# Substitutions in a minibinder against an HTH marR-type domain-containing protein

The target was an HTH marR-type domain-containing protein from Paenibacillus.

Target sequence: MLTSRVIEQLEVTLQHVMRKMVHYNKMMDNSFSGSQVSALETILAKQPLKVSELAEELSLSSSAVTLLCDKLIENGYVRRERIQDDRRVVCMLITEQGKEVLEALQCKERDLVAQWLSGIDVHELRGLNETLMKIRDNARKYKN

Starting binder: PKKTKEERREDRRRLLRVEHDYFARRMGKFVLALVAAILAAGSGPEALRAAALAIAYYLDIVKEYGRELDDEADQ

A model of the two together, with the target as the first chain:
């Protein structure tokens, strides 16, 4: 059974860790905006994809998506393709360079997480799902 | 044809919400890793409390970032 002082110390330490995570998250991705990453991810998952479909997926106007895609095309991450059966239809596809950039971002994120979790035994994560379900059940008890 | 001032404001608000959603998702991955680490280190009521606080802080941080983006959109 923990004393009130130990609980207060844990809360302070947790707040400190969370502030460092927020700070680091804000400093990590100055090469890409979140909208650029979200567009690349959506195109990869659902290509070939029209501008109107991407706008719907991102909840953006078609003009905003057009500007976003123009930037991604300029950087070589996305290309336009006319559909062979209807050449009036233009779709967005991710390039190999776009796939490589997205994977590099994911690897960088994984490496950072692994660094912060250094020294923690992965096998001690057993029962994590059960514990998360207990937290969810406790949150439900106090929700209305 | 040139977009109106209100259309440009609305496009900016939508774009910032996409940024907010991306921030929330990315922070969520970090918070999940932190919660996993807390629960791997202990299983008692104290570990559950710490995990719940991490989740509560996550929600507060995401909400505060959303307010910052809303303030930026209104300028």
């Amino acid at each position: 059974m923990l004393t009130s002082r130990v609980i207060e110390q844990l809360e302070v330490t947790l707040q400190h860790v969370m502030r460092k995570m927020v700070h680091y998250n804000k400093m990590m991705d100055n090469s890409f905006s979140g909208s650029q990453v979200s567009a690349l991810e959506t195109i990869l998952a659902k290509q070939p994809l029209k501008v109107s479909e991407l706008a719907e997926e991102l909840s953006l106007s078609s003009s905003a998506v057009t500007l976003l895609c123009d930037k991604l095309i300029e950087n070589g991450y996305v290309r336009r393709e006319r559909i062979q059966d209807d050449r009036r239809v233009v779709c967005m596809l991710i390039t190999e360079q776009g796939k490589e950039v997205l994977e590099a971002l994911q690897c960088k994120e994984r490496d950072l997480v692994a660094q912060w979790l250094s020294g923690i035994d992965v096998h001690e994560l057993r029962g994590l799902n059960e514990t998360l379900m207990k937290i969810r059940d406790n949150a439900r008890k106090y929700k209305n | 044809p040139k977009k109106t001032k209100e259309e440009r404001r609305e496009d900016r608000r939508r774009l910032l919400r996409v940024e907010h959603d991306y921030f929330a998702r990315r922070m969520g991955k970090f918070v999940l890793a932190l919660v996993a680490a807390i629960l791997a280190a202990g299983s008692g009521p104290e570990a559950l409390r710490a995990a719940a606080l991490a989740i509560a802080y996550y929600l507060d941080i995401v909400k505060e970032y959303g307010r910052e983006l809303d303030d930026e959109a209104d300028q």

All structures and outcomes here reflect a computational prediction of the interface, and none was measured in a laboratory.

1. The first round applied L32E+L34R+A37S to the binder's first helix. L34 lay against target V17, M18 and M21, while L32 grazed target L132 and A37 grazed target L117 and I120. The set was predicted to weaken binding, and the starting design remained the running best. The variant could not be placed reliably. Putting a charge into the nonpolar patch around binder position 34 was a plausible cause, though it was not tested alone.

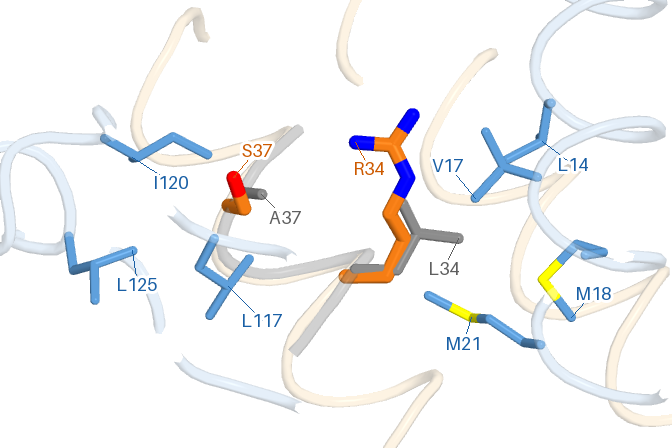
Binder L34R+A37S overlaid on the earlier pose near target V17, M18, M21 and L117, with old side chains in gray, new ones in orange and target residues in blue. Each close-up shows one of several predicted models, with close polar atoms joined by dashes; the discussion ignores those that don't recur across predictions.

2. L15M replaced a first-helix leucine that rested on target L60. Predicted binding was essentially unchanged, and the substitution was not kept. Methionine held the same contact, suggesting that either nonpolar side chain could cover this surface.

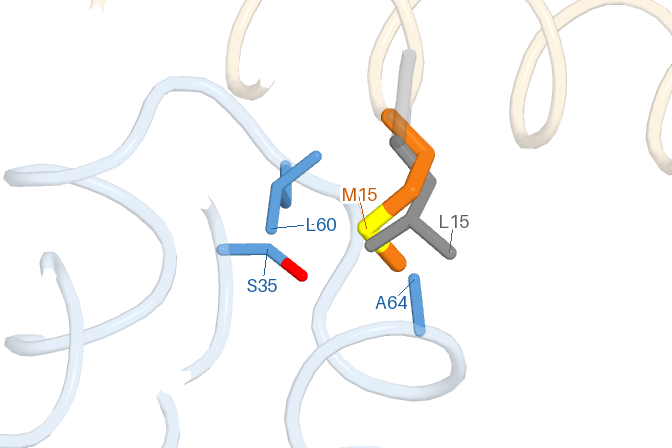
Binder L15M beside target S35, L60 and A64.

3. Y65R changed a second-helix tyrosine with no consistent partner on the target. The computed effect was neutral, so tyrosine stayed. Arginine found no lasting partner either, which probably explained the indifference.

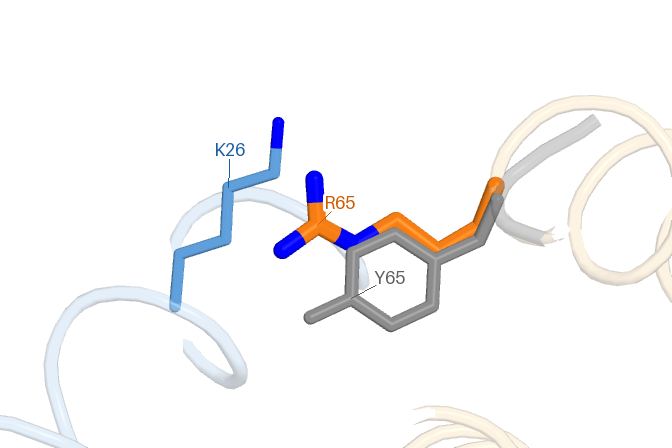
Binder Y65R near target K26.

4. D11L+L39Y+E46V spanned both helices. D11 hydrogen-bonded to target S61 and S63, L39 met target L128 and T131, and E46 touched target L2. The combination was computed to be unfavorable and was dropped. No dependable pose emerged. Leucine could not make the aspartate's hydrogen bonds, but the bulkier tyrosine or the valine may also have contributed.

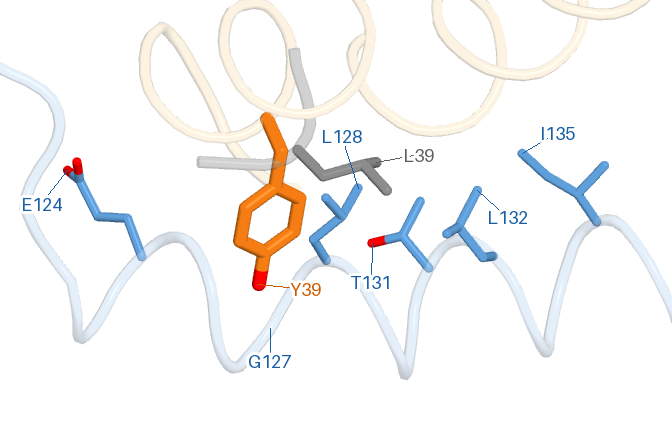
Binder L39Y among target E124, L128, T131 and L132.

5. In K29M+F30Q+L48N, the outgoing K29 formed a salt bridge with target E109, F30 sat against target M21, N25, L112 and V113, and L48 touched target T131. Predicted binding stayed about level, and the set was not adopted. M29 only brushed target E109 and N48 had no steady partner. Q30 still reached target M21 and L112 and hydrogen-bonded to target N25, perhaps offsetting the losses.

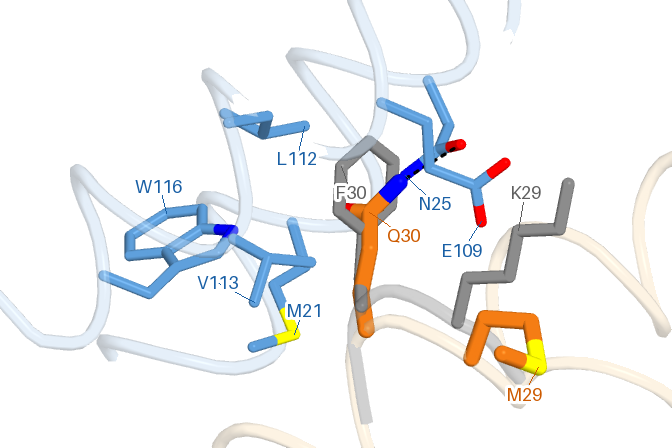
Binder K29M+F30Q with target M21, N25, E109 and L112.

6. D11W+E19D+V31L fell within the first helix. D11 bonded to target S61 and S63, E19 hydrogen-bonded to target G34 and S35, and V31 touched target M18. The predicted effect was negative, leaving the running best unchanged. With the variant's placement uncertain, the cause stayed open: tryptophan may have crowded the serines, or the shorter aspartate may have fallen short of its partners.

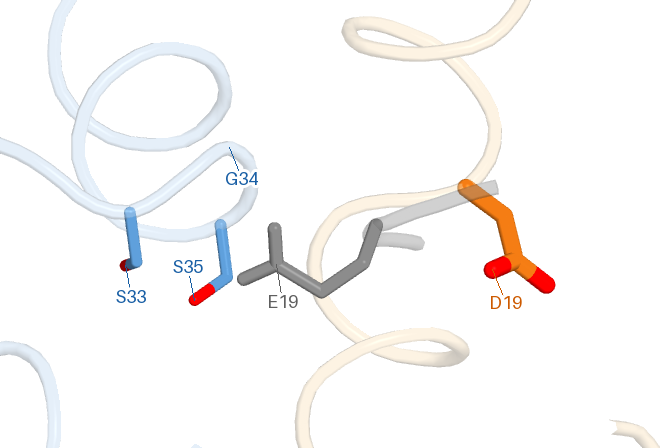
Binder E19D, superimposed on the earlier pose, beside target S33, G34 and S35.

7. Next came R14Q+E19K+L53M. R14 leaned on target L60, E19 engaged target S33 through S35, and L53, in the second helix, lay against target E11 and L14. Together they were predicted to strengthen binding greatly, and the variant became the running best. Q14 touched target L60 and A64 and hydrogen-bonded to the backbone and side chain of target S61. K19 switched to a salt bridge with target D29, M53 retained leucine's partners, and binder L15 gained target A64 and L68. The new polar pairings were a likely source of the gain, although no substitution was isolated.

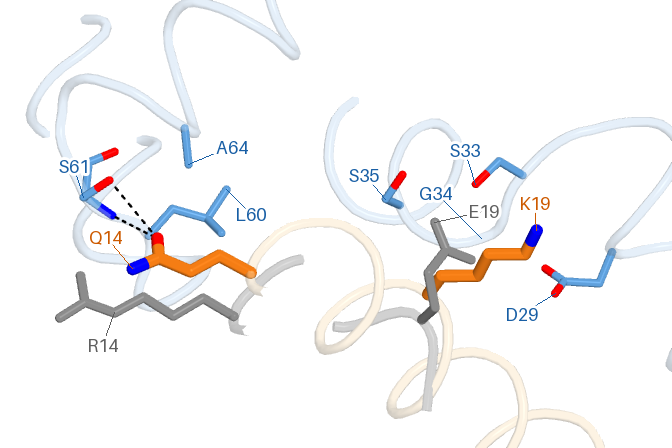
Binder R14Q+E19K with target D29, S35, L60, S61 and A64.

8. M53A shortened the methionine lying on target E11 and L14. It was computed to be unfavorable, so methionine was retained. Alanine only skimmed target L14, and contacts elsewhere lapsed, including binder A33 with target L117. The position apparently needed a longer side chain to reach the target helix.

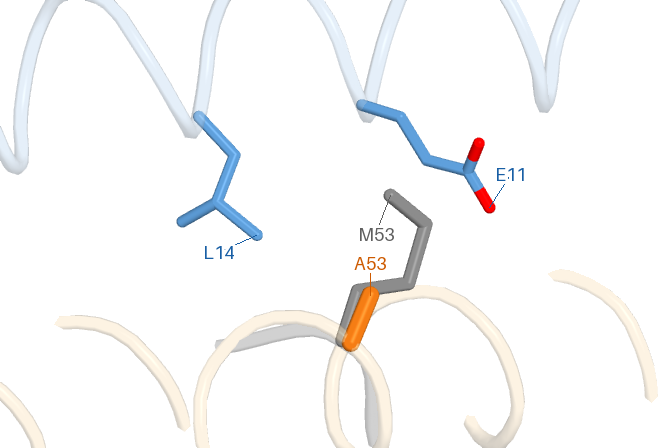
Binder M53A facing target E11 and L14.

9. Before F30A+A33Y+E46A, F30 rested on target M21, L112 and V113, A33 met target L117, and E46 grazed target L10. The predicted effect was strongly negative, and the set was discarded. A30 now touched target W116, Y33 target V113 and A46 target L2. Removing the ring probably left a nonpolar surface poorly covered, whereas glutamine in round 5 had still reached part of it. The added bulk at binder position 33 could also have mattered.

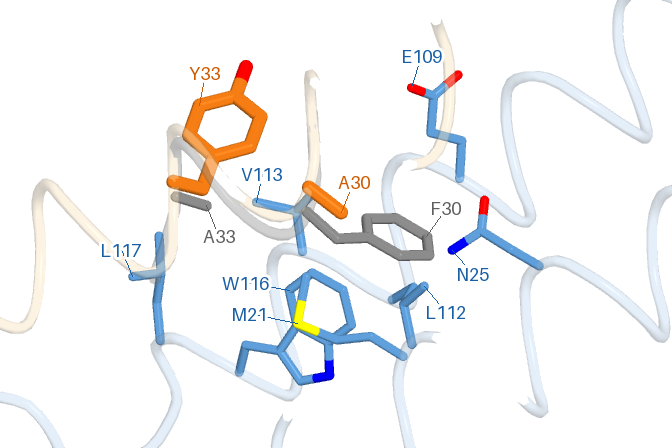
Binder F30A+A33Y among target M21, L112, V113, W116 and L117.

10. This round tested L15T+M27I+E46M. L15 contacted target L60, A64, L67 and L68, M27 lay on target M21, V22 and N25, and E46 lightly touched target L10. Binding was predicted to weaken sharply, and the running best stood. The complex had no trustworthy pose. A small polar threonine may have suited the leucine-rich patch poorly, and the added beta-branched residues may have strained the first helix.

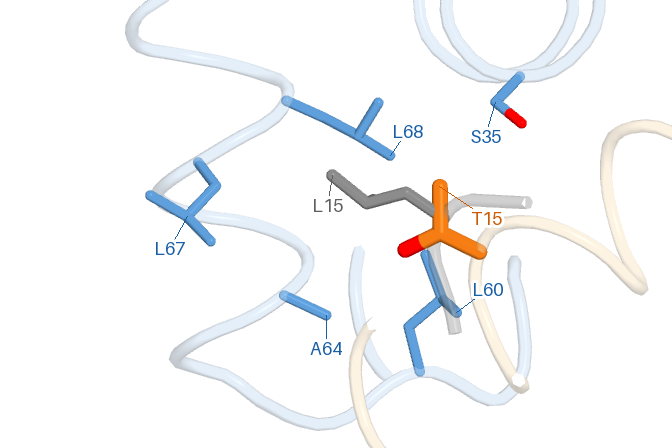
Binder L15T near target L60, A64, L67 and L68.

11. Q14F+L15V+Y57N replaced the glutamine bonded to target S61, the leucine on the patch around target A64, and a second-helix tyrosine that covered target L14, Q15 and M18 while hydrogen-bonding to that Q15. The trio was computed to be highly unfavorable and was set aside. New contacts could not be assigned with confidence. Lost hydrogen bonding at binder position 14 and shorter side chains at 15 and 57 were all possible causes.

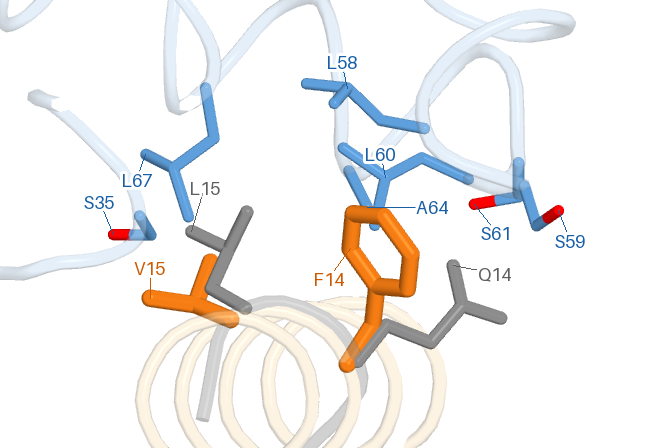
Binder Q14F+L15V, laid over the earlier pose, with target L60, S61, A64 and L67.

12. R25Y exchanged a first-helix arginine that formed a salt bridge with target E41. This single substitution was predicted to weaken binding greatly, so arginine stayed. Y25 made no stable target contact. Binder Y22 picked up a hydrogen bond to target E41, but that apparently could not replace the charge pair.

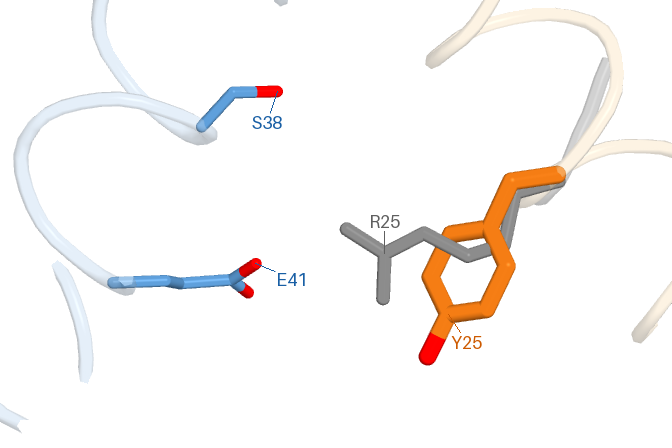
Binder R25Y beside target S38 and E41.

13. D11E+K19E+Y57A altered the aspartate bonded to target S63, the lysine paired with target D29, and the tyrosine on target L14, Q15 and M18. A large negative effect was predicted, and nothing was carried forward. No reliable arrangement was found. Glutamate could not keep the salt bridge to target D29, yet the starting binder had docked with E19, so the other substitutions probably contributed.

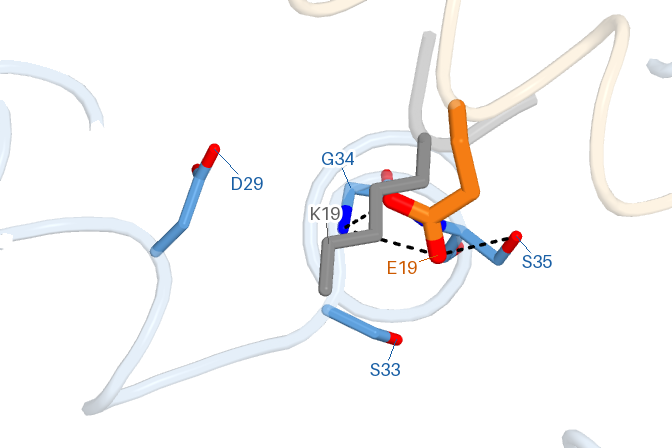
Binder K19E with target D29, S33, G34 and S35.

14. L15I changed the branching of the side chain on target L60, A64, L67 and L68. It was computed to be favorable and entered the running best. I15 kept target A64, L67 and L68 but no longer touched target L60, so the contacts did not explain the gain. The result did argue against beta-branching at this position as the sole problem in rounds 10 and 11.

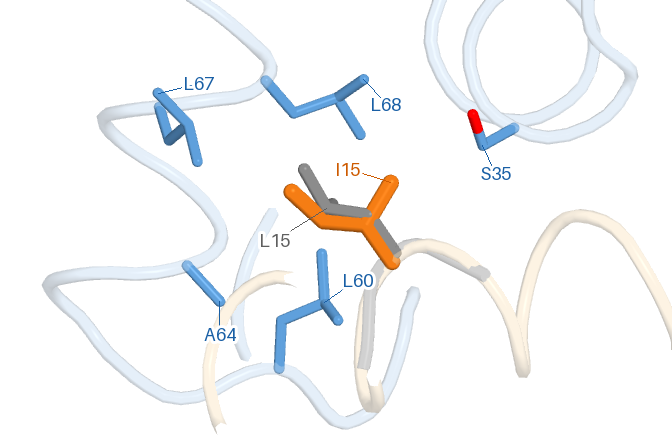
Binder L15I near target L60, A64, L67 and L68.

15. D60E+K63E+Y65R lay in the second helix. D60 and K63 had no regular target partners, while Y65 by now touched target K26 and hydrogen-bonded to target D29. The predicted effect was positive, and all three joined the running best. R65 formed a salt bridge with target D29 despite lying against the like-charged target K26, and neither glutamate made steady contact. Since Y65R alone had been neutral in round 3, the gain may have depended on the intervening substitutions or on the accompanying glutamates.

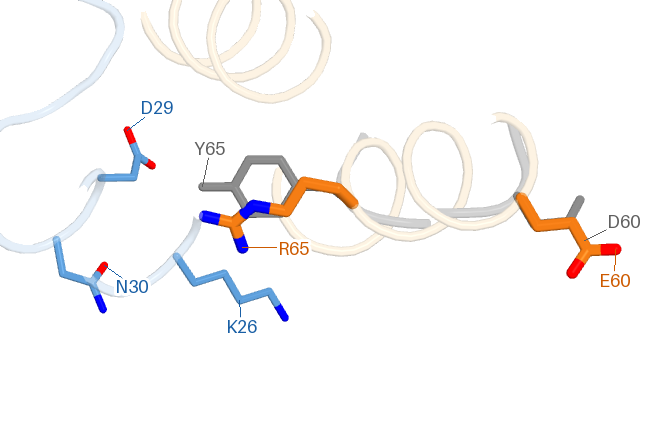
Binder D60E+Y65R with target K26, D29 and N30.

16. D11E+R26K+Y57F swapped each residue for a close relative. D11 hydrogen-bonded to target S61 and S63, R26 bonded to target N25 and paired with target E109, and Y57 lay on target L14 and M18 and bonded to target Q15. The set was computed to be strongly unfavorable and was rejected. Its pose was too uncertain to read. Each swap altered the reach or hydrogen bonding of a polar group, suggesting that at least one site needed precise geometry.

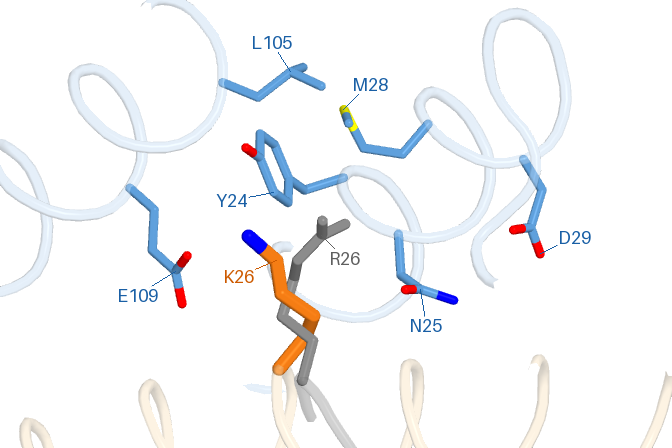
Binder R26K among target N25, M28, D29 and E109.

The best design overall came from round 15. It carried R14Q+L15I+E19K+L53M+D60E+K63E+Y65R, had a confidently modelled interface, and was predicted to bind far more strongly than the start.

Final binder: PKKTKEERREDRRQILRVKHDYFARRMGKFVLALVAAILAAGSGPEALRAAAMAIAYYLEIVEERGRELDDEADQ

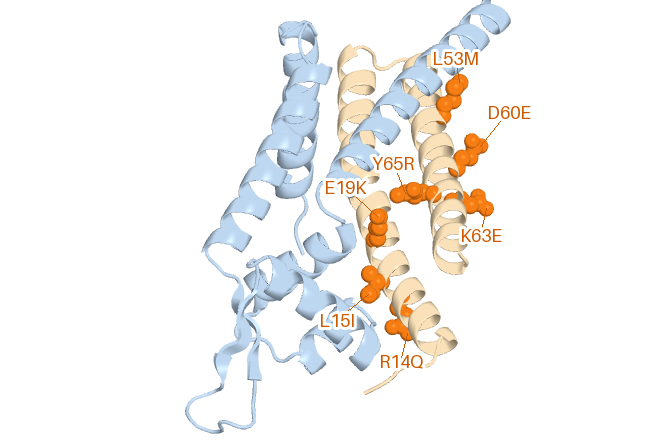
The final complex, with the target in pale blue, the binder in pale orange and side chains that differ from the start as orange spheres.

The predictions favored a binder with nonpolar cover along the target helix from L10 to V22, supplied by binder M27, F30, V31, L34, M53, Y57 and I61. Single substitutions gave the clearest preferences: a long nonpolar side chain over alanine at binder position 53, isoleucine at 15 against target A64 and L67, and arginine over tyrosine at 25 opposite target E41.

Evidence for the other polar positions came mainly from grouped substitutions. It favored binder D11 and Q14 as hydrogen-bond partners around target S61 and S63, positive residues at binder positions 19 and 65 beside target D29, and binder R26 between target N25 and E109. The predictions disfavored combinations that put a charge at binder position 34, cut F30 to alanine, shrank position 15, or replaced D11 or Y57, even with similar residues.